User: The Rieske domain-containing protein from Alphaproteobacteria sets a binder a mixed problem: a greasy patch to cover, loops whose backbone polar groups want partners, and scattered charges nearby. I have a nanobody as a starting point.
Target sequence: MAWHAVAKAEDVAEGTVRAASAAGIMLALYRIDGAFYATSDVCTHAFALLSDGYLDGDCIECPIHQALFHVPTGEVRSEPASVPLKTYPIRLEGDTLMVEIAED
Starting binder: QVQLQESGGGLVQAGGSLRLSCAASGNVSSIDRMGWYRQAPGKEREFVAGIIGGEPDYADSVKGRFTISRDNAKNTVYLQMNSLKPEDTAVYYCAAFEDPRGYFYWGQGTQVTVSS

The two are predicted to dock like this:
Amino acid sequence: MAWHAVAKAEDVAEGTVRAASAAGIMLALYRIDGAFYATSDVCTHAFALLSDGYLDGDCIECPIHQALFHVPTGEVRSEPASVPLKTYPIRLEGDTLMVEIAED
Amino acid sequence: QVQLQESGGGLVQAGGSLRLSCAASGNVSSIDRMGWYRQAPGKEREFVAGIIGGEPDYADSVKGRFTISRDNAKNTVYLQMNSLKPEDTAVYYCAAFEDPRGYFYWGQGTQVTVSS
Repeated sequence: MAWHAVAKAEDVAEGTVRAASAAGIMLALYRIDGAFYATSDVCTHAFALLSDGYLDGDCIECPIHQALFHVPTGEVRSEPASVPLKTYPIRLEGDTLMVEIAED
Repeated sequence: QVQLQESGGGLVQAGGSLRLSCAASGNVSSIDRMGWYRQAPGKEREFVAGIIGGEPDYADSVKGRFTISRDNAKNTVYLQMNSLKPEDTAVYYCAAFEDPRGYFYWGQGTQVTVSS
């Protein structure tokens, strides 16, 4: 497990989702009610990027088939998805967001 | 590691066709999804087509014109592009996703140019 710098906090606006990457992983970064979250950017149902989707409250909607996932937990909230998103620990160090990713 | 090798790009007149290929090599056993993205100058990279478990998905802008297919024995994905329009001009990137580790792989891209 190692922490990676993925974005400046100022680049992830409240109520938005933004693409990032680290260690070969594509990540979606979110700012929701002042808190930051990170999930896999890859929808579990289709080959789509969640950072291209629509953030509605604390749920992210996949752009292809409109599957909804709860961002803080990765839980599925609507069909057609049936597999939860992977979530990643995220923290703010100074002005920089850091995400923890398993080393292989 | 996985390496993706695209081929088949080029210059074509509007209304024409091209077929792109992307061969995956290396440690390919865990590749779950393959597909195509594209990026036009000054624009963000956008989804074109993807395939998971033999089921294709398409961006609305290419439905009915583009067909994705996968040859699992060769670990190769194809994009048949028909009725091409100038707005299809972009660098087309092959992409692959490895489950469960979550690694995402991009090819180097192949240029498709559609002249009016």
How does it engage this site?

Advisor: First, a caution: a structure prediction model supplies every pose and every verdict on binding here, and no assay has tested any of them. Numbering runs sequentially along each chain.

In the starting model, the target's F47 is the centre of the greasy patch. The binder's R33 (CDR1), F47 (framework), A95, F97 and F104 (all CDR3) rest against it. F104 also covers M26 and V42 and pairs backbone to backbone with G24. Y37 covers L49, and W106 covers M26. At the edges, D57 (CDR2) hydrogen-bonds H65, R101 (CDR3) forms a salt bridge with D104, and Y103 lies on G24 and I25.

User: Take a mutant with G50N and I52V in CDR2 and F97I in CDR3. Do these edits hurt the binder's binding?

Advisor: Yes, the prediction is that they hurt it badly, and the working design stays as it was. F97 lay against the target's V42 and F47, while G50 and I52 only grazed F47 and H45. With the edits, the model finds no dependable placement. Isoleucine lacks the aromatic face that F97 offered, a likely contributor, though the edits can't be separated.

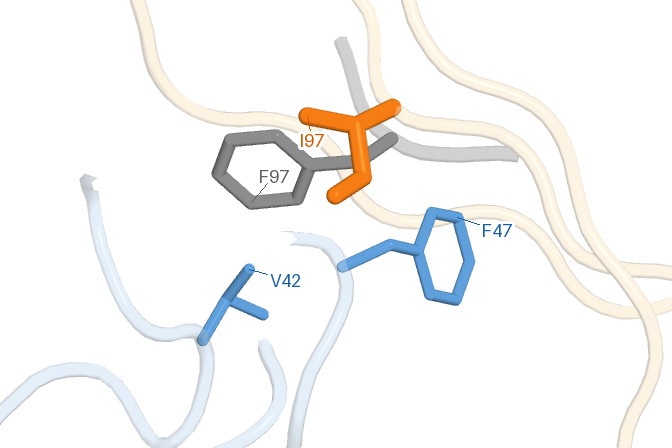
Close-up of F97I near the target's V42 and F47, with the old side chain in gray, the new one in orange and the target's residues in blue. The close-ups each come from a single predicted structure, whose polar contacts are dashed; the text follows the consensus of the predictions, so the two can differ.

User: Next, E55S in CDR2 with G102Q in CDR3. Is this pair deleterious to binding of the target?

Advisor: No; it is predicted to be advantageous, and both edits join the working design. Residue 55 has no steady contact before or after. G102 merely brushed G24 and I25, whereas Q102 lies along I25 and K86 and hydrogen-bonds S40. Glutamine probably helps by adding both reach and a polar end, but the pair was not split.

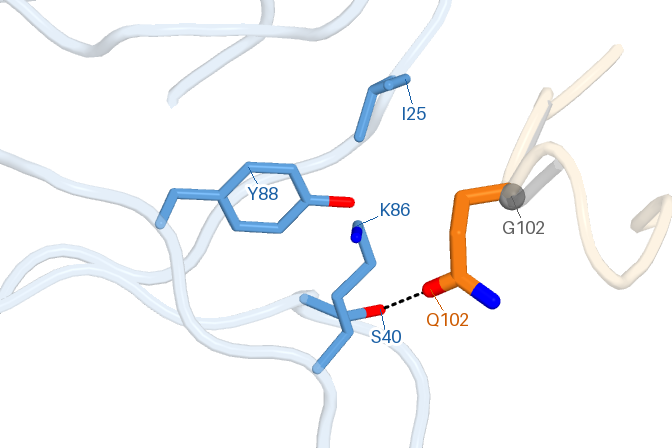
Close-up of G102Q with the target's I25, S40, K86 and Y88.

User: Now G35Q in CDR1 and F104Y in CDR3. How does this mutant look for binding?

Advisor: Poor; binding is predicted to deteriorate sharply, so neither edit is kept. G35 sat lightly by the target's F47. F104 filled the greasy patch formed by M26, V42, F47 and L49, with its backbone paired to G24. The mutant has no reliable pose. Tyrosine's added hydroxyl may be unwelcome among those greasy side chains, though G35Q could equally be to blame.

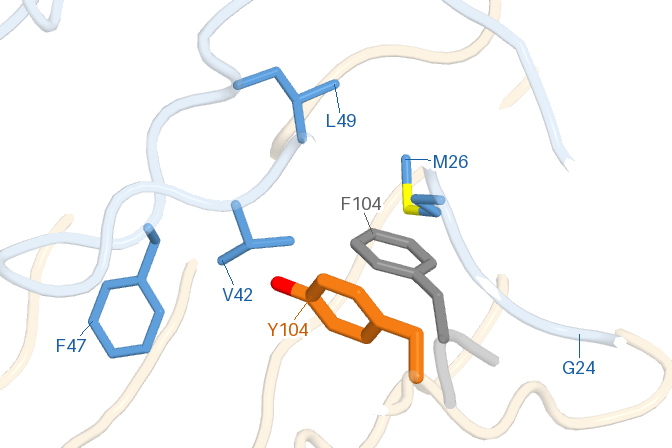
Close-up of F104Y with the target's G24, M26, V42, F47 and L49.

User: True or false: the G50I and F97S variant would outperform the working design in binding the target.

Advisor: False; it is predicted to underperform by a wide margin, and the working design is unchanged. G50 in CDR2 had only a light touch on the target's F47, while F97 in CDR3 covered V42 and F47. Neither new residue has a trustworthy position. Serine is probably too small and polar to replace a phenyl ring there, but G50I may add to the damage.

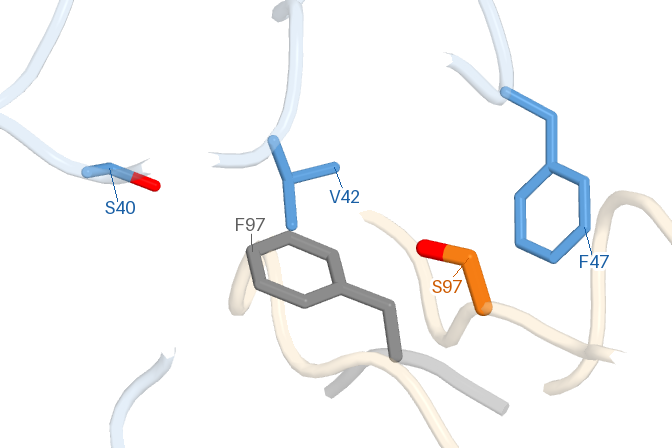
Close-up of F97S with the target's S40, V42 and F47.

User: Weaker or stronger: the binder with R101H and F104M, both in CDR3?

Advisor: Weaker, and by a large margin in the prediction; both edits are dropped. In the working design R101 has only slight contact with I25 and D104, while F104 carries the greasy contacts and the backbone pairing with G24. The mutant's pose can't be trusted. Methionine is greasy but not aromatic, which may matter at 104; the share due to R101H is unknown.

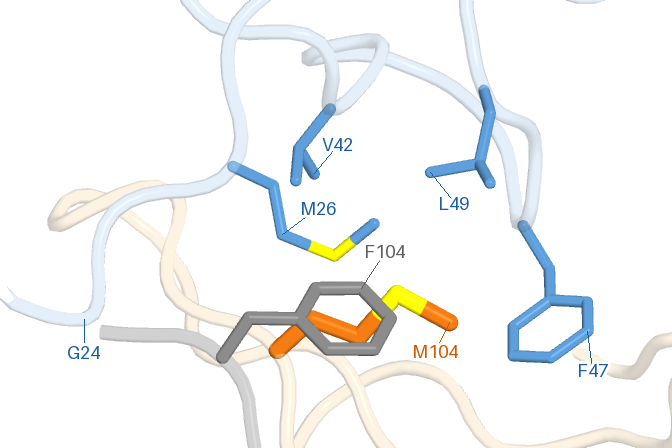
Close-up of F104M with the target's G24, M26, V42, F47 and L49.

User: Consider R33Q in CDR1 with I52E and D57N in CDR2. Does this mutant hurt the binder's binding?

Advisor: Yes, it is predicted to hurt binding severely, and nothing carries forward. R33 had been lying against V42, T44 and F47, with its side chain hydrogen-bonded to the backbone of C43. I52 skimmed T44, H45 and A46, and D57 touched I64 and hydrogen-bonded H65. The model loses its grip on the complex. All three edits alter charge, a plausible common cause, but no single culprit emerges.

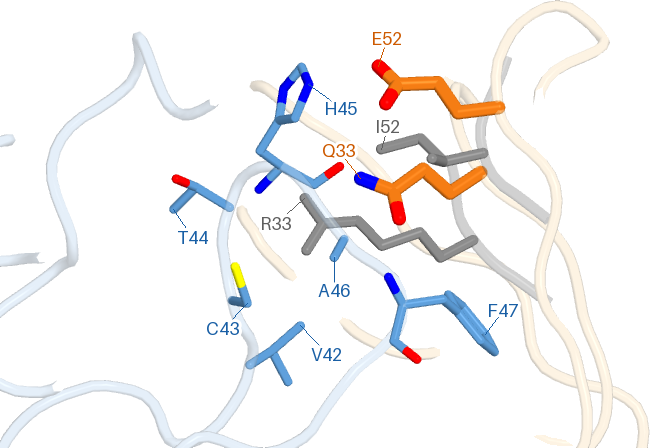
Close-up of R33Q and I52E with the target's V42, C43, T44, H45, A46 and F47.

User: What about I52R in CDR2 and Y103K in CDR3: are they deleterious to binding of the target?

Advisor: No; together they are predicted to be advantageous, and both enter the working design. The I52 side chain made only glancing contact, but R52 hydrogen-bonds the backbone of T44 and H45. Y103 lay on G24 and I25; K103 keeps G24, hydrogen-bonds the backbone of A23 and forms a salt bridge with D104. R33 also gains a hydrogen bond to the backbone of A46, while F97 gives up the target's F47. The new positive side chains probably suit these polar partners, though their shares are unknown.

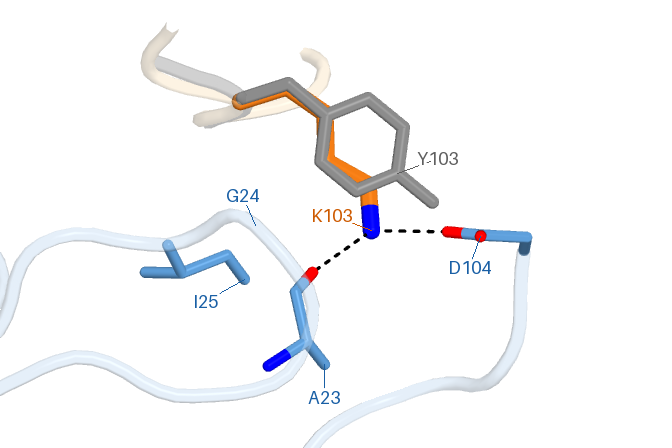
Close-up of Y103K with the target's A23, G24, I25 and D104.

User: Now V28T and S30I in CDR1 with F104W in CDR3. How does this mutant look for binding?

Advisor: Poor; binding is predicted to deteriorate, plainly but not drastically, and the working design stands. W104 keeps F104's backbone pairing with G24 and its contacts with M26, V42, F47 and L49. Residues 28 and 30 have no steady contact either way. R33 shifts, giving up V42 and the backbone of T44 for A46, while Y37 gains the target's F47. These contacts don't explain the loss.

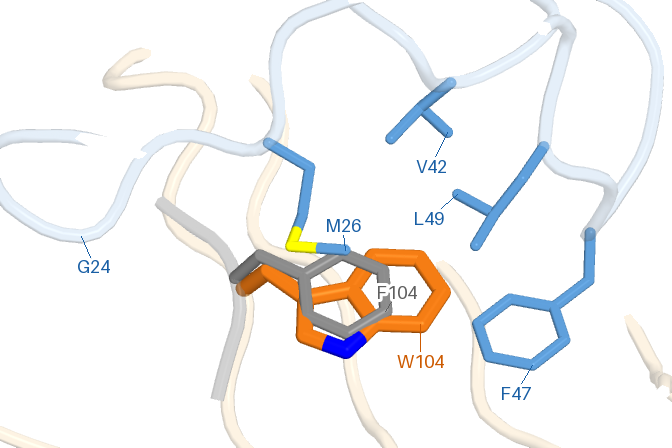
Close-up of F104W with the target's G24, M26, V42, F47 and L49.

User: True or false: the R33N, P100E and F104W variant would outperform the working design in binding the target.

Advisor: False; it is predicted to underperform heavily, so all three edits are set aside. R33 in CDR1 touched V42 and F47 and hydrogen-bonded the backbone of C43, T44 and A46. P100 in CDR3 had no steady contact, and F104 filled the greasy patch. No believable pose remains to compare, so the cause can't be assigned.

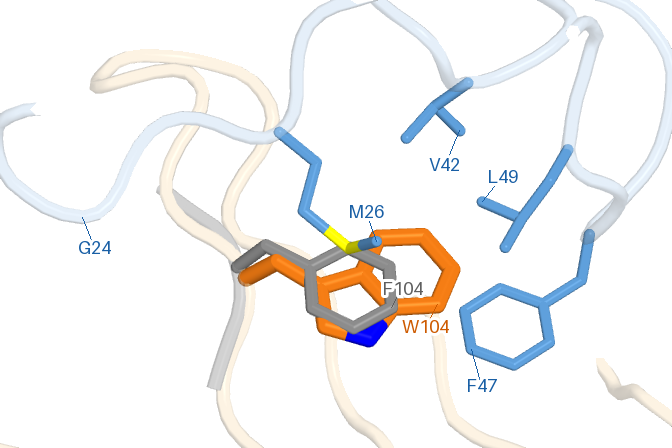
Close-up of F104W with the target's G24, M26, V42, F47 and L49.

User: Weaker or stronger: the binder with V28T and R33N, both in CDR1?

Advisor: Weaker, by a large predicted margin, and the working design is kept. Residue 28 again has no steady contact. N33 still meets the target's F47 but loses V42 and the hydrogen bonds to the backbone of C43, T44 and A46. R52 gains contact with T44 but drops the backbone of H45, and F97 regains F47. Asparagine is shorter and uncharged, which may explain the lost contacts, but they may not account for the whole drop.

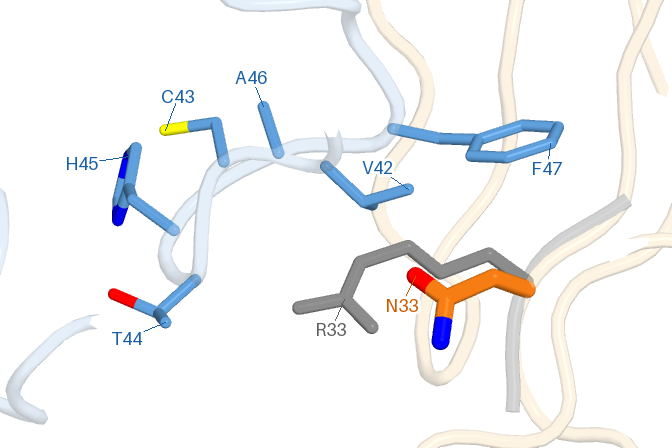
Close-up of R33N with the target's V42, C43, T44, H45, A46 and F47.

User: Try R33A in CDR1 with K103H in CDR3. Do they hurt the binder's binding?

Advisor: No, binding is predicted to be essentially unchanged, and the working design keeps R33 and K103. A33 retains only the target's F47, and H103 has just light contact where K103 had its salt bridge with D104. R52, however, moves its hydrogen bonds from the backbone of T44 and H45 to that of C43 and A46, and also touches A46. That shift may compensate. Losing R33's hydrogen bonds is therefore not always costly.

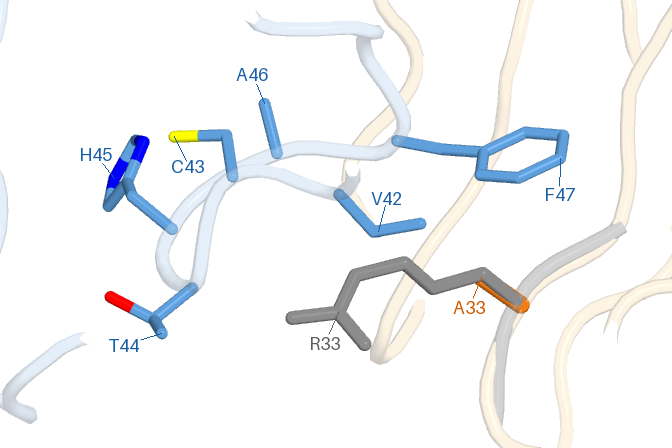
Close-up of R33A with the target's V42, C43, T44, H45, A46 and F47.

User: Are R52H and D57Q, both in CDR2, deleterious to binding of the target?

Advisor: Yes, strongly deleterious in the prediction, and both are rejected. H52 keeps a hydrogen bond to the backbone of H45 and lies on that residue, but loses the backbone of T44. Q57 touches A46, I64 and H65 and hydrogen-bonds the backbone of F47, yet no longer hydrogen-bonds H65. F97 also regains F47. Contacts remain plentiful, so they don't explain the drop; losing D57's negative charge is one possible factor.

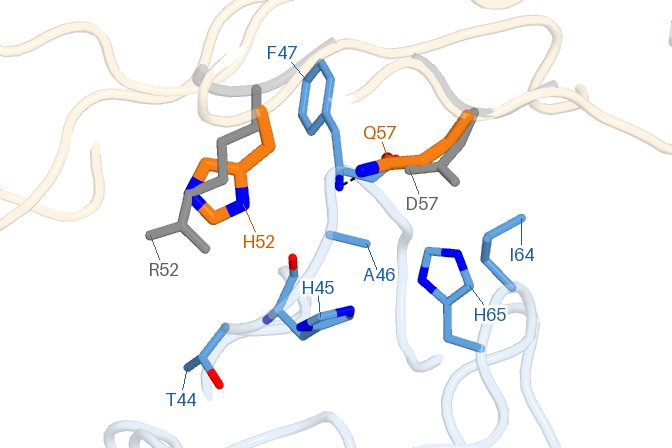
Close-up of D57Q and R52H with the target's T44, H45, A46, F47, I64 and H65.

User: How does a mutant with R33S in CDR1 and D57R in CDR2 look for binding?

Advisor: Poor; binding is predicted to deteriorate greatly, and the working design stays put. R33 was hydrogen-bonded to the backbone of C43, T44 and A46, and D57 to H65. The model offers no secure pose for the replacements. D57R reverses the charge beside H65, a likely problem, though R33S came with it.

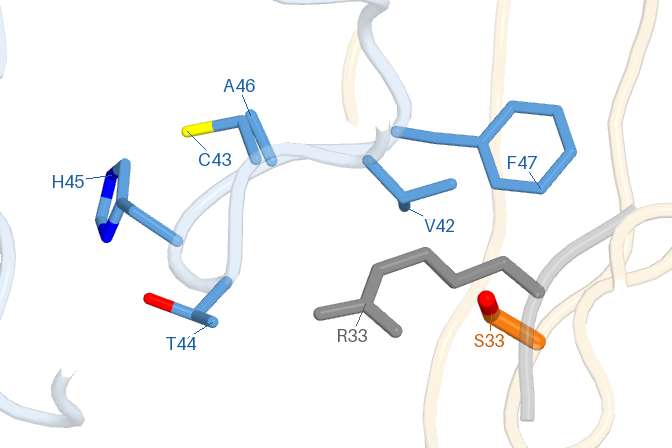
Close-up of R33S with the target's V42, C43, T44, H45, A46 and F47.

User: True or false: the Q102M and F104E variant would outperform the working design in binding the target.

Advisor: False; it is predicted to fall far short, and neither CDR3 edit is kept. Q102 was hydrogen-bonded to S40 and lay along I25 and K86, while F104 covered M26, V42, F47 and L49. The altered loop has no dependable placement. Glutamate's charge is a poor match for that greasy patch, probably a major problem, but Q102M is not cleared.

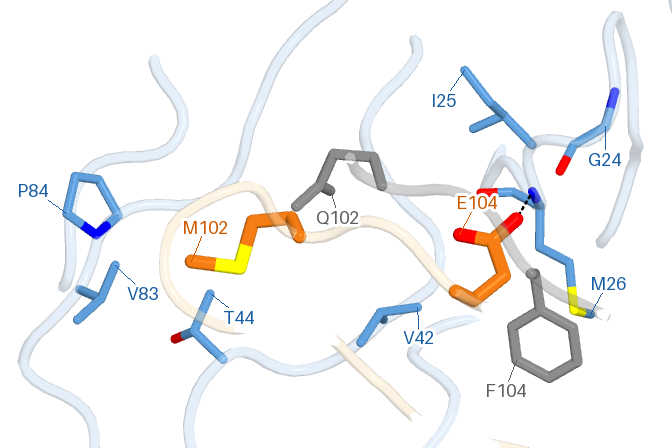
Close-up of F104E and Q102M with the target's G24, I25, M26, V42, T44, V83 and P84.

User: Weaker or stronger: the binder with R52Q in CDR2 and A96V and F97L in CDR3?

Advisor: Weaker, and markedly so in the prediction; the working design is unchanged. Q52 only skims H45, losing R52's hydrogen bonds to the backbone of T44 and H45. V96 grazes the target's F47 as A96 did, while L97 keeps V42 and adds F47. R33 also loses V42 and the backbone of T44 and A46. Glutamine's shorter, neutral side chain may be the main weakness, but the edits came together.

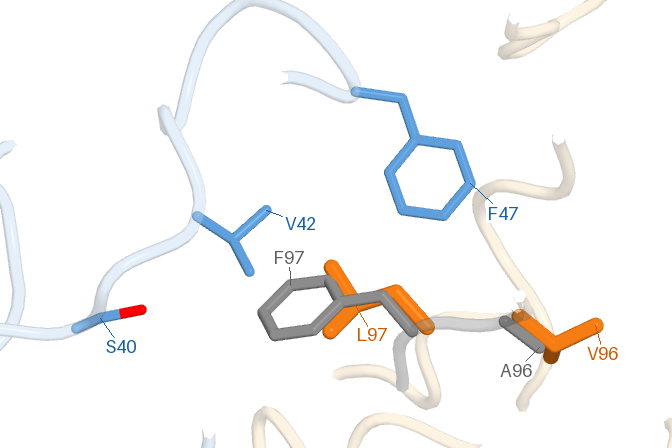
Close-up of F97L and A96V with the target's S40, V42 and F47.

User: Now R33Y in CDR1 with F104L in CDR3. Does this mutant hurt the binder's binding?

Advisor: Yes, it is predicted to hurt binding badly, and both edits are discarded. R33 had held the backbone of C43, T44 and A46, and F104 the greasy patch and G24. The model can't place the mutant with confidence. Leucine is greasy but lacks an aromatic ring, which may again count against it at 104; R33Y remains a confounder.

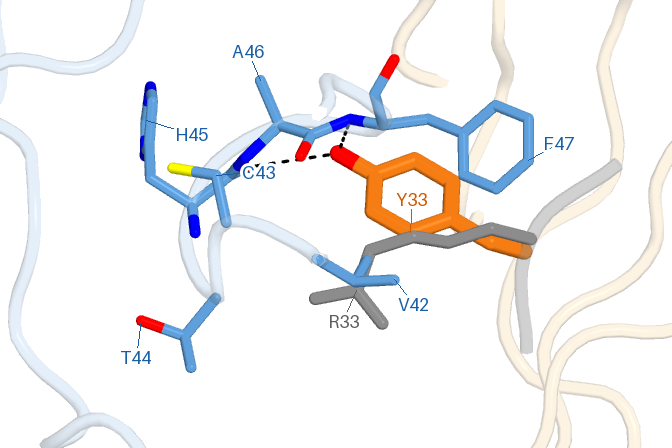
Close-up of R33Y with the target's V42, C43, T44, H45, A46 and F47.

User: Are S30I and R33N in CDR1, combined with F104W in CDR3, deleterious to binding of the target?

Advisor: No; the trio is predicted to be advantageous, and all three edits enter the working design. I30 has no steady contact, and N33 only skirts the target's F47. W104 preserves F104's contacts and its backbone pairing with G24. R52 now lies against T44 and A46 but loses its hydrogen bond to the backbone of H45, and the binder's F47 meets the target's F47. R33N and F104W each appeared in losing mutants, so the benefit seems to depend on the combination; the contacts don't show why.

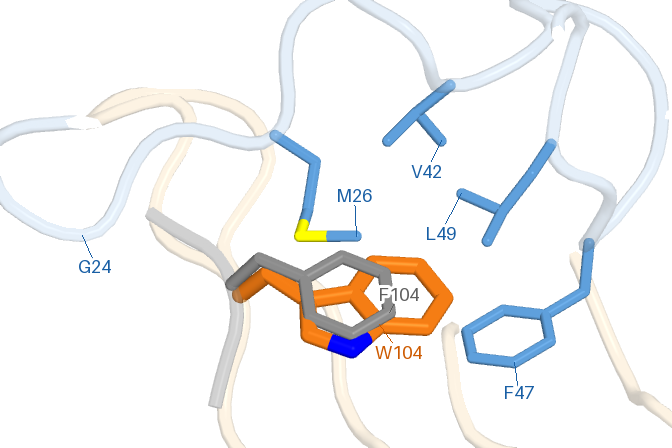
Close-up of F104W with the target's G24, M26, V42, F47 and L49.

User: How does a mutant with F97L and W104D, both in CDR3, look for binding?

Advisor: Poor; binding is predicted to deteriorate severely, and the working design keeps both aromatics. F97 covered V42, while W104 covered M26, V42, F47 and L49 and paired with G24. No credible pose survives. Aspartate puts a small, charged group where a large aromatic one sat, the likelier fault, though F97L is not excluded.

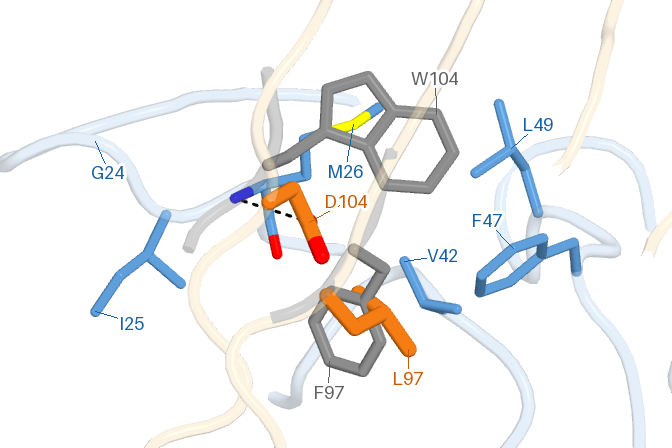
Close-up of W104D and F97L with the target's G24, I25, M26, V42, F47 and L49.

User: True or false: the G35P, I51M and R52K variant would outperform the working design in binding the target.

Advisor: False; it is predicted to underperform by a wide margin, so none of these edits is adopted. P35 in CDR1 presses on the target's F47, which G35 only grazed, and M51 in CDR2 changes little. K52 hydrogen-bonds the backbone of T44 and touches F47, but loses contact with H45 and A46. Elsewhere, D57 loses I64, A95 loses F47 and F97 loses V42. Lysine keeps the charge but not arginine's broad head group, a possible reason among several.

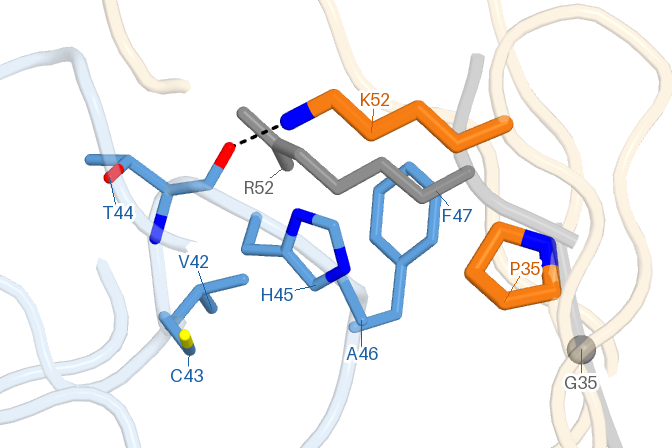
Close-up of R52K and G35P with the target's V42, C43, T44, H45, A46 and F47.

User: Where does that leave the design, and what does this target want from a binder?

Advisor: The best design is the working design carrying E55S, G102Q, I52R, Y103K, S30I, R33N and F104W. It is predicted to bind far better than the start.
Final binder: QVQLQESGGGLVQAGGSLRLSCAASGNVSIIDNMGWYRQAPGKEREFVAGIRGGSPDYADSVKGRFTISRDNAKNTVYLQMNSLKPEDTAVYYCAAFEDPRQKWYWGQGTQVTVSS

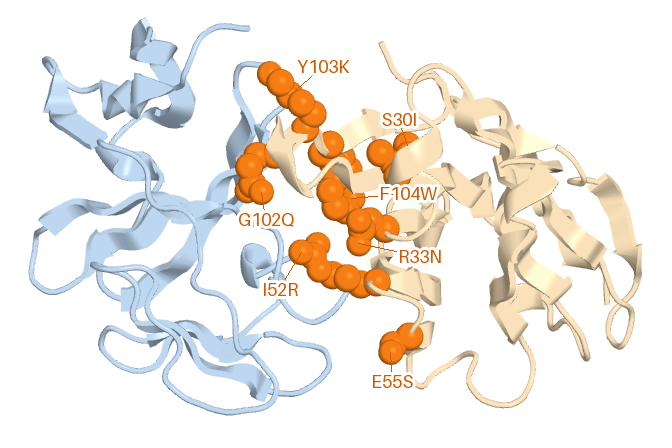
The whole final complex, with the target in pale blue, the binder in pale orange and the side chains that differ from the start as orange spheres.

The predictions favor a large aromatic at binder position 104, over M26, V42, F47 and L49. Phenylalanine and tryptophan both serve, though tryptophan gained only in one combination. Tyrosine, methionine, leucine and acidic residues all appeared in mutants that fell far behind. Keep F97 too: isoleucine, serine and leucine fared badly there, always with other edits.

Around the patch, the predictions favor polar reach. Arginine at 52 suits the loop from T44 to F47; histidine, glutamine and lysine all came with large losses. D57 is best left as aspartate beside H65, since asparagine, glutamine and arginine never succeeded. Q102 can reach S40 and K86, and K103 can pair with D104, although histidine at 103 was tolerated alongside R33A.

Position 33 depends on context: asparagine failed in some combinations and succeeded in another. Avoid bulk at G35 and G50, where every mutant tried did poorly, though never with those edits alone. Above all, avoid placing charge in the greasy centre.